Q: How does a small protein grip a site that offers both greasy side chains and a strand edge whose backbone needs hydrogen-bond partners?

A: That is the problem posed by this esterase/lipase family protein from Heyndrickxia ginsengihumi. The starting 68-residue minibinder pairs its first strand with a target strand and lays a helix across the nonpolar surface beside it. All structures and binding effects here are computed, not measured.

Q: These are the sequences.

Target: MFLEEGVTIKVILIHGFNKTSKDMWTLENNLKQFGYECFSPDFELTYKEIEHSTAVLEEILEEMDTFHLKTDEKVHLIGHSTGGLVIRKLIANSKYVHKIGRLF

Starting binder: QNPIAFFVADDDGLVEYEAEADDDNRVTVRRVDDDGDRTVVFAFPTDLTDDDDIADEAVLELFRRRRQ

Computed backbone of the complex, before any changes:
Amino acid sequence: MFLEEGVTIKVILIHGFNKTSKDMWTLENNLKQFGYECFSPDFELTYKEIEHSTAVLEEILEEMDTFHLKTDEKVHLIGHSTGGLVIRKLIANSKYVHKIGRLF
Amino acid sequence: QNPIAFFVADDDGLVEYEAEADDDNRVTVRRVDDDGDRTVVFAFPTDLTDDDDIADEAVLELFRRRRQ
């Protein structure tokens, strides 16, 4: 009864090496059926250093925090394979780590 | 077969999981801690063969179990 405040939980899906955002679309569609709002960016993990993709993810979090997230709202991250390394690197260095939340 | 890694951010940080398909059409999902120790979290039957499909189904099964 007190669970629905009109806030949809937001999730970023990070694809792996030699993949694109298209490879996350099936998971995205299924998570949307669970009531999540999903974002599946493209990362250049095949030909660029992981730090490049980490910086891209940092910029996405900054934009979300500025324009899309409420003050106490958090975003959740799911990564496949190498995409998880992007998340790990981001968490170690990002000033937005406090905006990363628990999905459950 | 090689385990397929996926990662979910949690209140306690980033949690690493591995999904491993076996010869009996089962996927075992394990949590991997910082020391590399693996703990089985759950398993489920599947006839999926593609690594991305297996990883997706493992994530979805994790979500189903944690929505309890």

Each design edits the best so far, called the template. Is R67Q a gain or a loss for binding, in your view?

A: Seemingly neither; the prediction is a wash. Arg67, ending the binder's helix, rests on target Phe34 and hydrogen-bonds to its backbone. Gln only grazes target Phe34 and Tyr36, so that bond appears dispensable. The template stays.

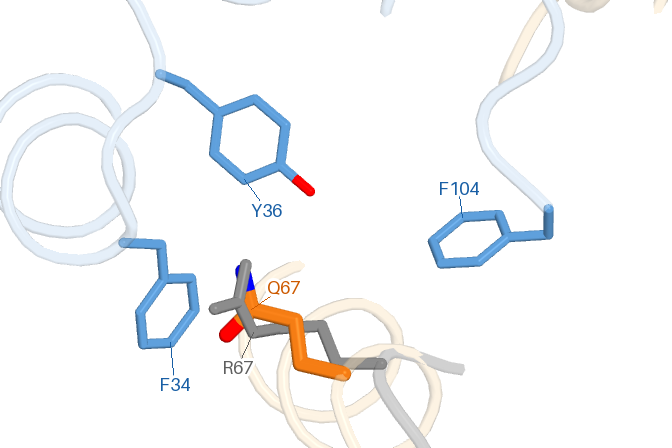
R67Q near target Phe34 and Tyr36, with the old side chain gray, the new one orange and target residues blue. These views use one predicted model apiece and draw its polar contacts as dashes; the text goes by what most predictions agree on, which may be fewer bonds.

Q: Tell me if F7R+F63M compromises binding.

A: Yes, predicted binding is compromised, and no reliable pose emerges. Phe7, on the binder's first strand, pairs with target Gly79 and covers Gly84. Binder Phe63, on the helix, sits among target Leu31, Phe34, Tyr36, Ile78, Leu103 and Phe104. Both rings go at once, so this design cannot apportion blame.

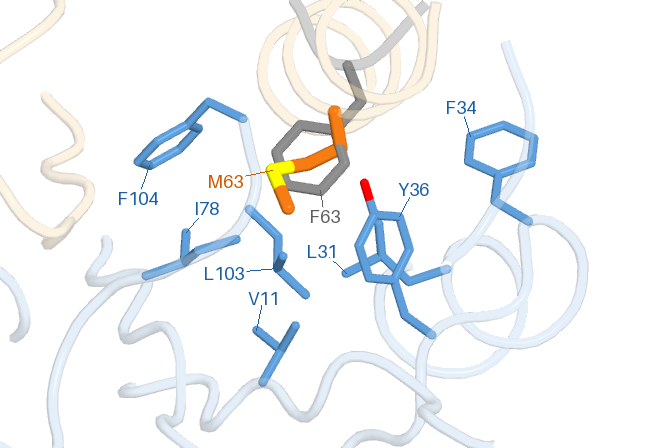
F63M amid target Leu31, Phe34, Tyr36 and Ile78.

Q: Quick sanity check on F63M+R67V: gain, loss, or wash?

A: A predicted wash, so neither edit is kept. Binder Met63 retains target Leu31, Tyr36, Ile78 and Leu103 but loses Phe34 and Phe104. Binder Val67 leans on target Tyr36 in place of Phe34. Flexible, nonpolar Met seems an adequate filler here, which casts suspicion on F7R in the previous design.

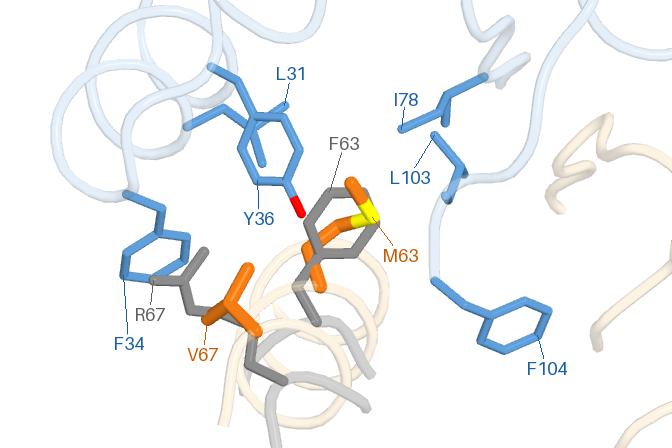
F63M+R67V beside target Leu31, Phe34, Tyr36 and Ile78.

Q: Do you expect D10N to help or hurt?

A: Seemingly neither, as modelled. Asp10, in the loop after the binder's first strand, forms a salt bridge with target Arg102, whereas neutral Asn simply rests against it. Binder Asp11 gains a bridge to target Lys74, while binder Glu16 loses one to Arg88. These shifts may offset each other.

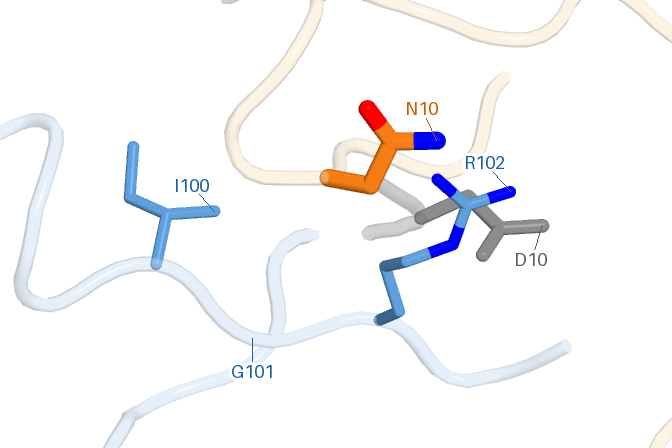
D10N next to target Arg102.

Q: Tell me if D11N compromises binding.

A: No, predicted binding is intact, and the template stands. Asp11, in the same binder loop, has a salt bridge and a hydrogen bond to target Arg102. Asn gives up both and just brushes its surroundings. Such charge pairs may be worth little because water competes for them.

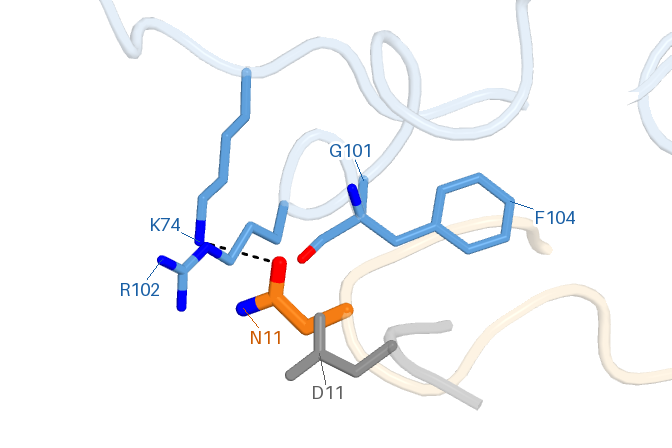
D11N near target Lys74, Gly101, Arg102 and Phe104.

Q: Quick check on I4R+A55V: gain, loss, or wash?

A: A predicted gain, and this becomes the template. Position 4, on the binder's first strand, makes no lasting target contact as Ile or Arg. On the binder's helix, Val55 sits against target His80 as Ala does, but offers more nonpolar surface. Binder Asn2 also gains a backbone hydrogen bond to target Ser81. Either change could matter, and neither edit can be credited alone.

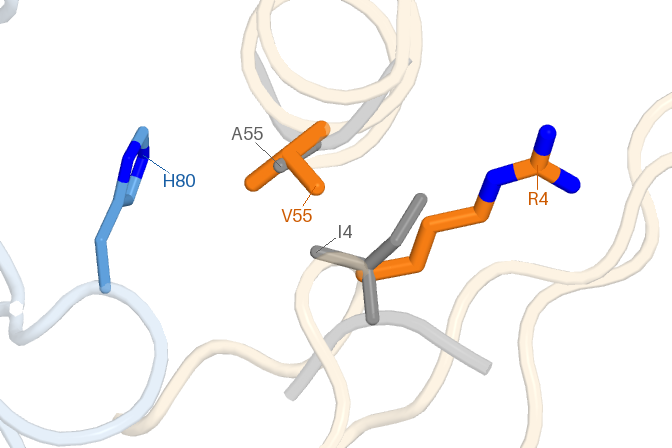
I4R+A55V, shown with target His80.

Q: Is F63Y a gain or a loss, in your view?

A: Seemingly a gain, by the prediction, and it joins the template. The binder's ring stays among target Leu31, Phe34, Tyr36 and Ile78, loses Leu103, and now touches and hydrogen-bonds to His76. Tyr plausibly suits this pocket because its ring fills the greasy part while its hydroxyl finds a polar partner at the rim.

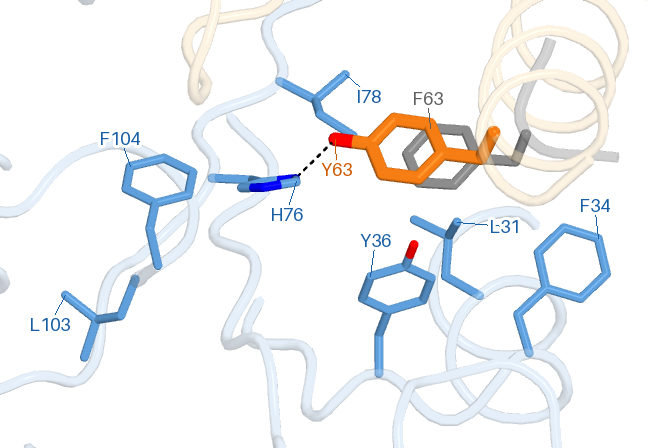
F63Y among target Leu31, Phe34, Tyr36, His76 and Ile78.

Q: Tell me if L14W compromises binding.

A: Yes, it is predicted to, so Leu stays. From the binder's second strand, Leu14 meets Ile87, Arg88 and Ile91 on a target helix. Trp keeps these and adds Gly84, but binder Leu60 loses target Phe34. The bulky ring may nudge the whole binder out of its best fit.

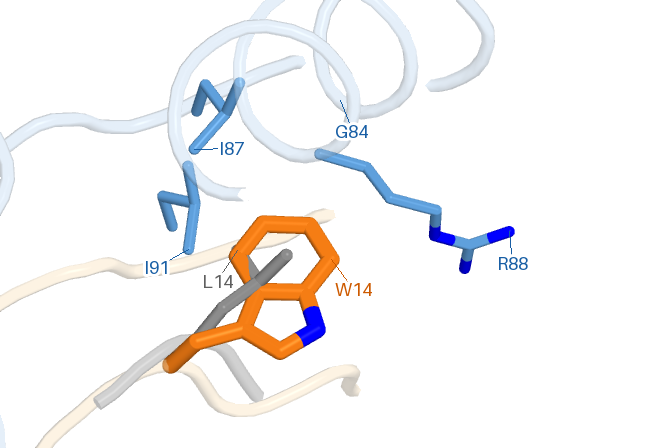
L14W against target Gly84, Ile87, Arg88 and Ile91.

Q: Sanity check on A9L: gain, loss, or wash?

A: A computed gain, carried into the template. Ala9, on the binder's first strand, pairs backbones with target Leu77 and touches only that residue. Leu preserves the pairing and reaches target Ile87, Ile91 and Phe104 too. It probably fills a nonpolar hollow that a methyl group leaves mostly empty.

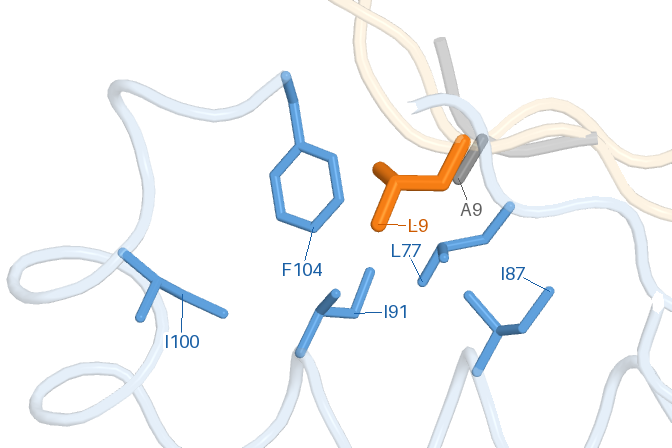
A9L among target Leu77, Ile87, Ile91 and Phe104.

Q: Does L9I count as a gain or a loss?

A: Seemingly a loss in predicted binding. Binder Ile9 has the same partners as Leu, so its own contacts don't explain this. Elsewhere, binder Leu14 loses target Ile87 and Ile91, and binder Asp56 loses its hydrogen bond to target His80. Branching next to the backbone may seat the strand differently. Leu remains.

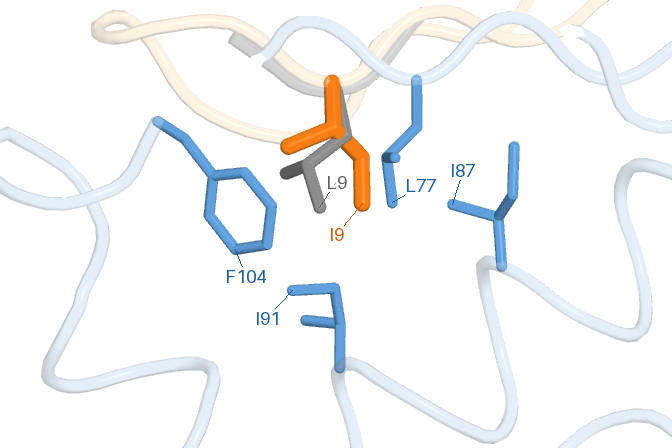
L9I with target Leu77, Ile87, Ile91 and Phe104.

Q: Tell me if V59I compromises binding.

A: No, modelled binding is intact, though no better, so Val remains. Either residue on the binder's helix lies against target Leu27 and Ile78. The patch apparently has room for an extra carbon without rewarding it.

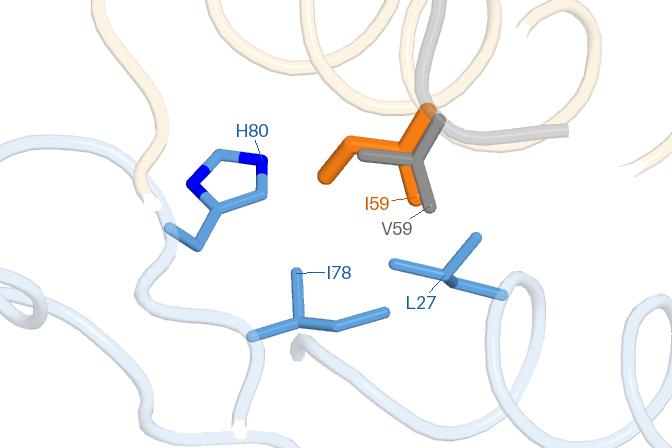
V59I beside target Leu27 and Ile78.

Q: Quick check on L9V+R66Q: gain, loss, or wash?

A: A predicted loss. Binder Val9 keeps target Leu77 and Phe104 but falls short of Ile87 and Ile91. On the binder's helix, Arg66 only skims target His76, and Gln has no consistent partner. The shortened side chain at position 9 is the likelier cause, though the edits are not separated.

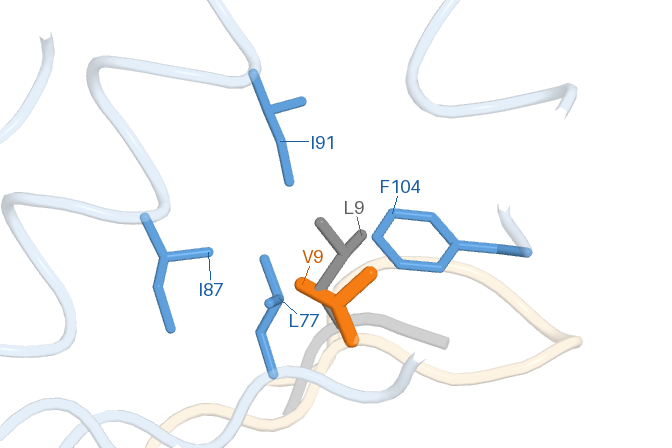
L9V near target Leu77, Ile87, Ile91 and Phe104.

Q: What is your view of V8I+Y63K, gain or loss?

A: A large predicted loss, with no trustworthy pose. Val8, on the binder's first strand, has only glancing contact with target Leu77 and Ile78. Binder Tyr63 fills the pocket and bonds to target His76. Replacing that ring with a charge among nonpolar residues is probably costly, although V8I may contribute.

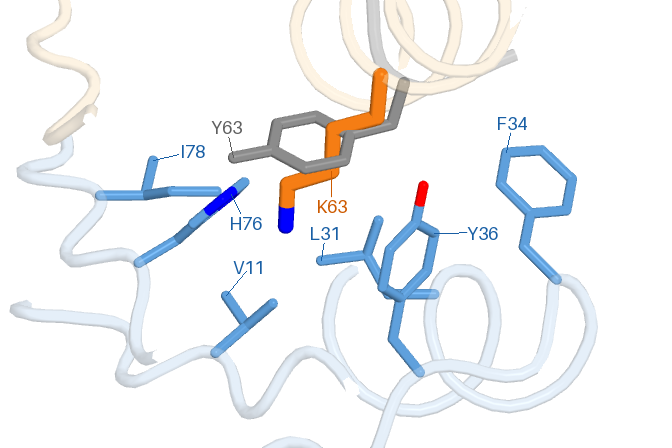
Y63K laid onto the template's pose, with target Leu31, Phe34, Tyr36, His76 and Ile78.

Q: Tell me if D11H compromises binding.

A: No, predicted binding holds level, and Asp stays. In this template, binder Asp11 merely brushes target Phe104, and His does the same. Binder Asp56 loses its bond to target His80 without evident cost. As with Asn earlier, this loop position seems permissive.

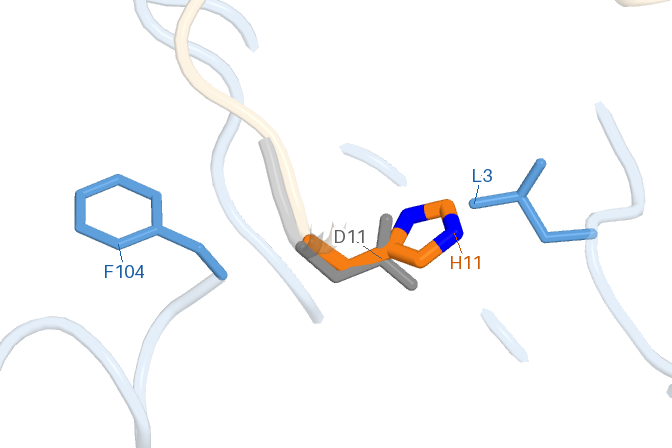
D11H near target Leu3 and Phe104.

Q: Sanity check on L9I+D10E: gain, loss, or wash?

A: A computed loss. Binder Ile9 switches its backbone pairing from target Leu77 to Leu103 and touches Ile87 and Ile100. Binder Glu10 lies against target Leu103, whereas Asp rests on His76. The pairing is rearranged, but L9I is unfavorable even alone, so D10E need not be at fault.

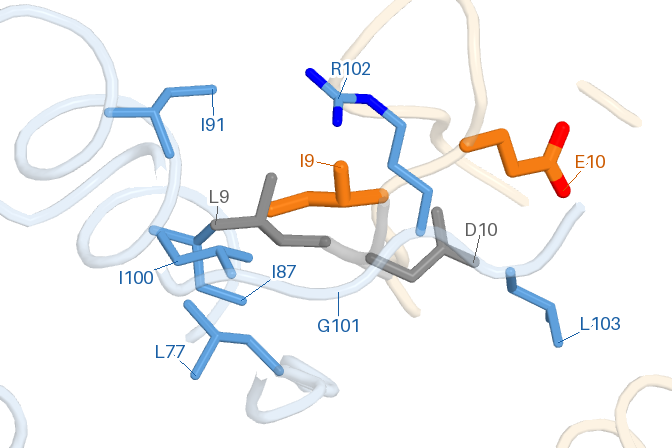
L9I+D10E near target Leu77, Ile87, Ile100 and Leu103.

Q: Is F7M+D53E a gain or a loss, as you see it?

A: Seemingly neither; a modelled wash, and neither edit is kept. Like Phe, binder Met7 pairs with target Gly79 and covers Gly84, and it also reaches Arg88. In the loop before the binder's helix, Asp53 hydrogen-bonds to target His80, while Glu finds no stable partner. Both changes may be minor, or they may cancel.

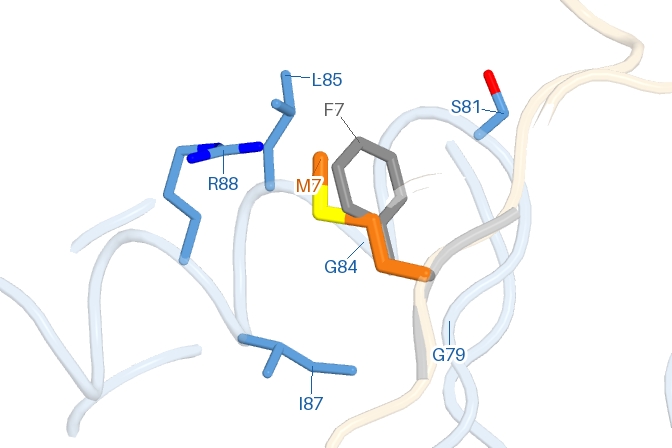
F7M by target Gly79, Gly84 and Arg88.

Q: Tell me if F7L compromises binding.

A: No, binding is predicted to be intact, without improving. Binder Leu7 keeps target Gly79 and Gly84 and adds Arg88, while binder Leu14 loses target Ile87 and Arg88. Covering the glycine evidently does not require an aromatic ring.

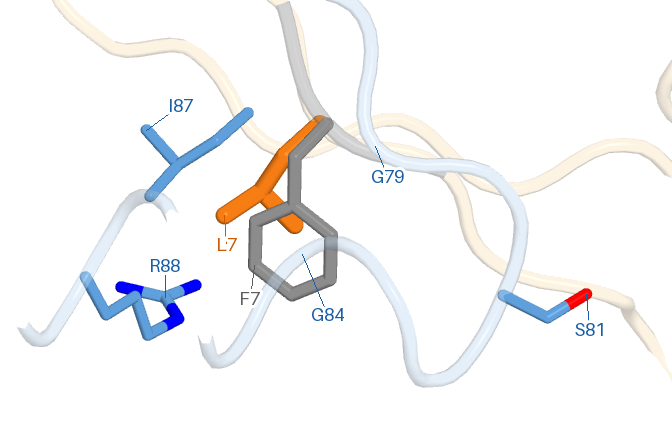
F7L by target Gly79, Gly84 and Arg88.

Q: Quick check on F7R: gain, loss, or wash?

A: A large predicted loss, leaving no dependable pose. Where binder Phe7 covers target Gly84, Arg would put a positive charge in a tight spot near target Arg88. Since Met and Leu are tolerated, the cost of burying that charge, perhaps with repulsion, is the likely reason. It also supports blaming F7R for the earlier loss with F63M.

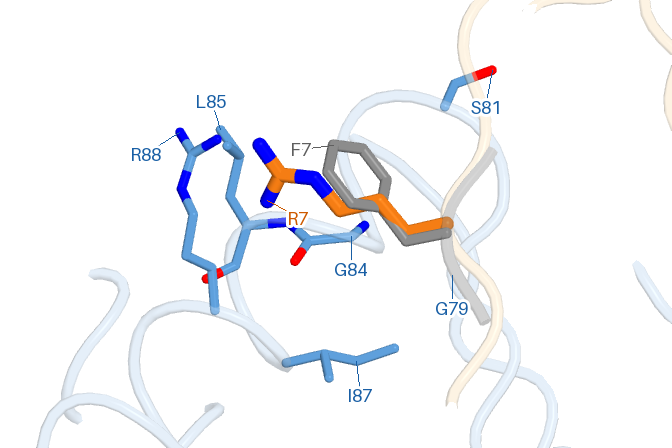
F7R laid onto the template's pose, with target Gly79, Gly84 and Arg88.

Q: Would you call L9H a gain or a loss?

A: Seemingly a loss, as predicted. Binder His9 keeps the backbone pairing and touches target Leu77 and Ile91, but loses Ile87 and Phe104. A flat, polar ring probably fits this greasy hollow less well than Leu.

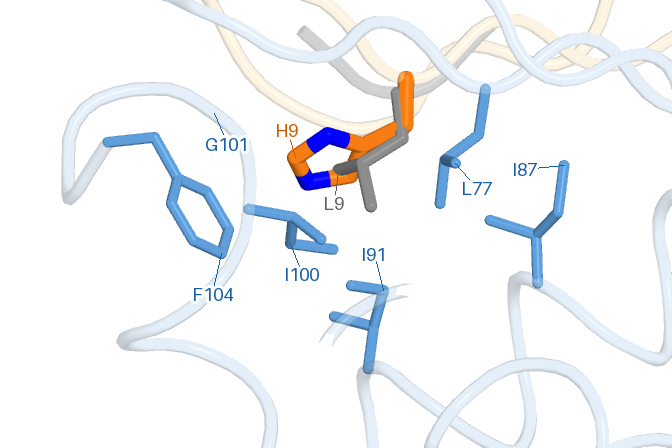
L9H among target Leu77, Ile87, Ile91 and Phe104.

Q: Which design is best overall?

A: The template carrying I4R+A9L+A55V+F63Y. Its predicted binding is far better than the starting design's, and its interface is modelled with confidence.

Final binder: QNPRAFFVLDDDGLVEYEAEADDDNRVTVRRVDDDGDRTVVFAFPTDLTDDDDIVDEAVLELYRRRRQ

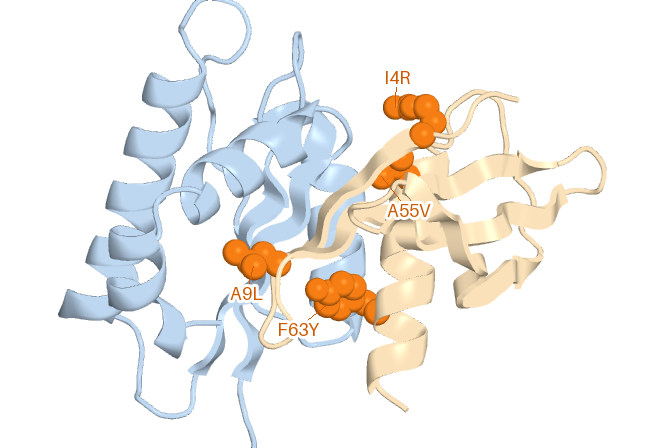
The final complex, with the target pale blue, the binder pale orange and side chains that differ from the start as orange spheres.

Q: What does this target want from a binder?

A: The predictions favor a strand whose backbone pairs at binder positions 5, 7 and 9 with target Ser81, Gly79 and Leu77. Position 7 wants a nonpolar side chain, with Phe, Leu and Met all serving. Position 9 prefers Leu, which reaches target Ile87, Ile91 and Phe104, and binder Leu14 covers the adjoining target helix.

On the binder's helix, they favor Tyr63, with its ring in the nonpolar pocket and its hydroxyl toward target His76. Binder Val or Ile at 59, together with Leu60, covers the patch around target Leu27. Binder Val55 against target His80 is favored in company with Arg4. Binder positions 10, 11 and 67 appear more forgiving.

They disfavor Arg at binder position 7, Trp at 14, and probably Lys at 63. At position 9, Ala, Ile, His and probably Val all trail Leu, so shape appears to matter there as well as greasiness.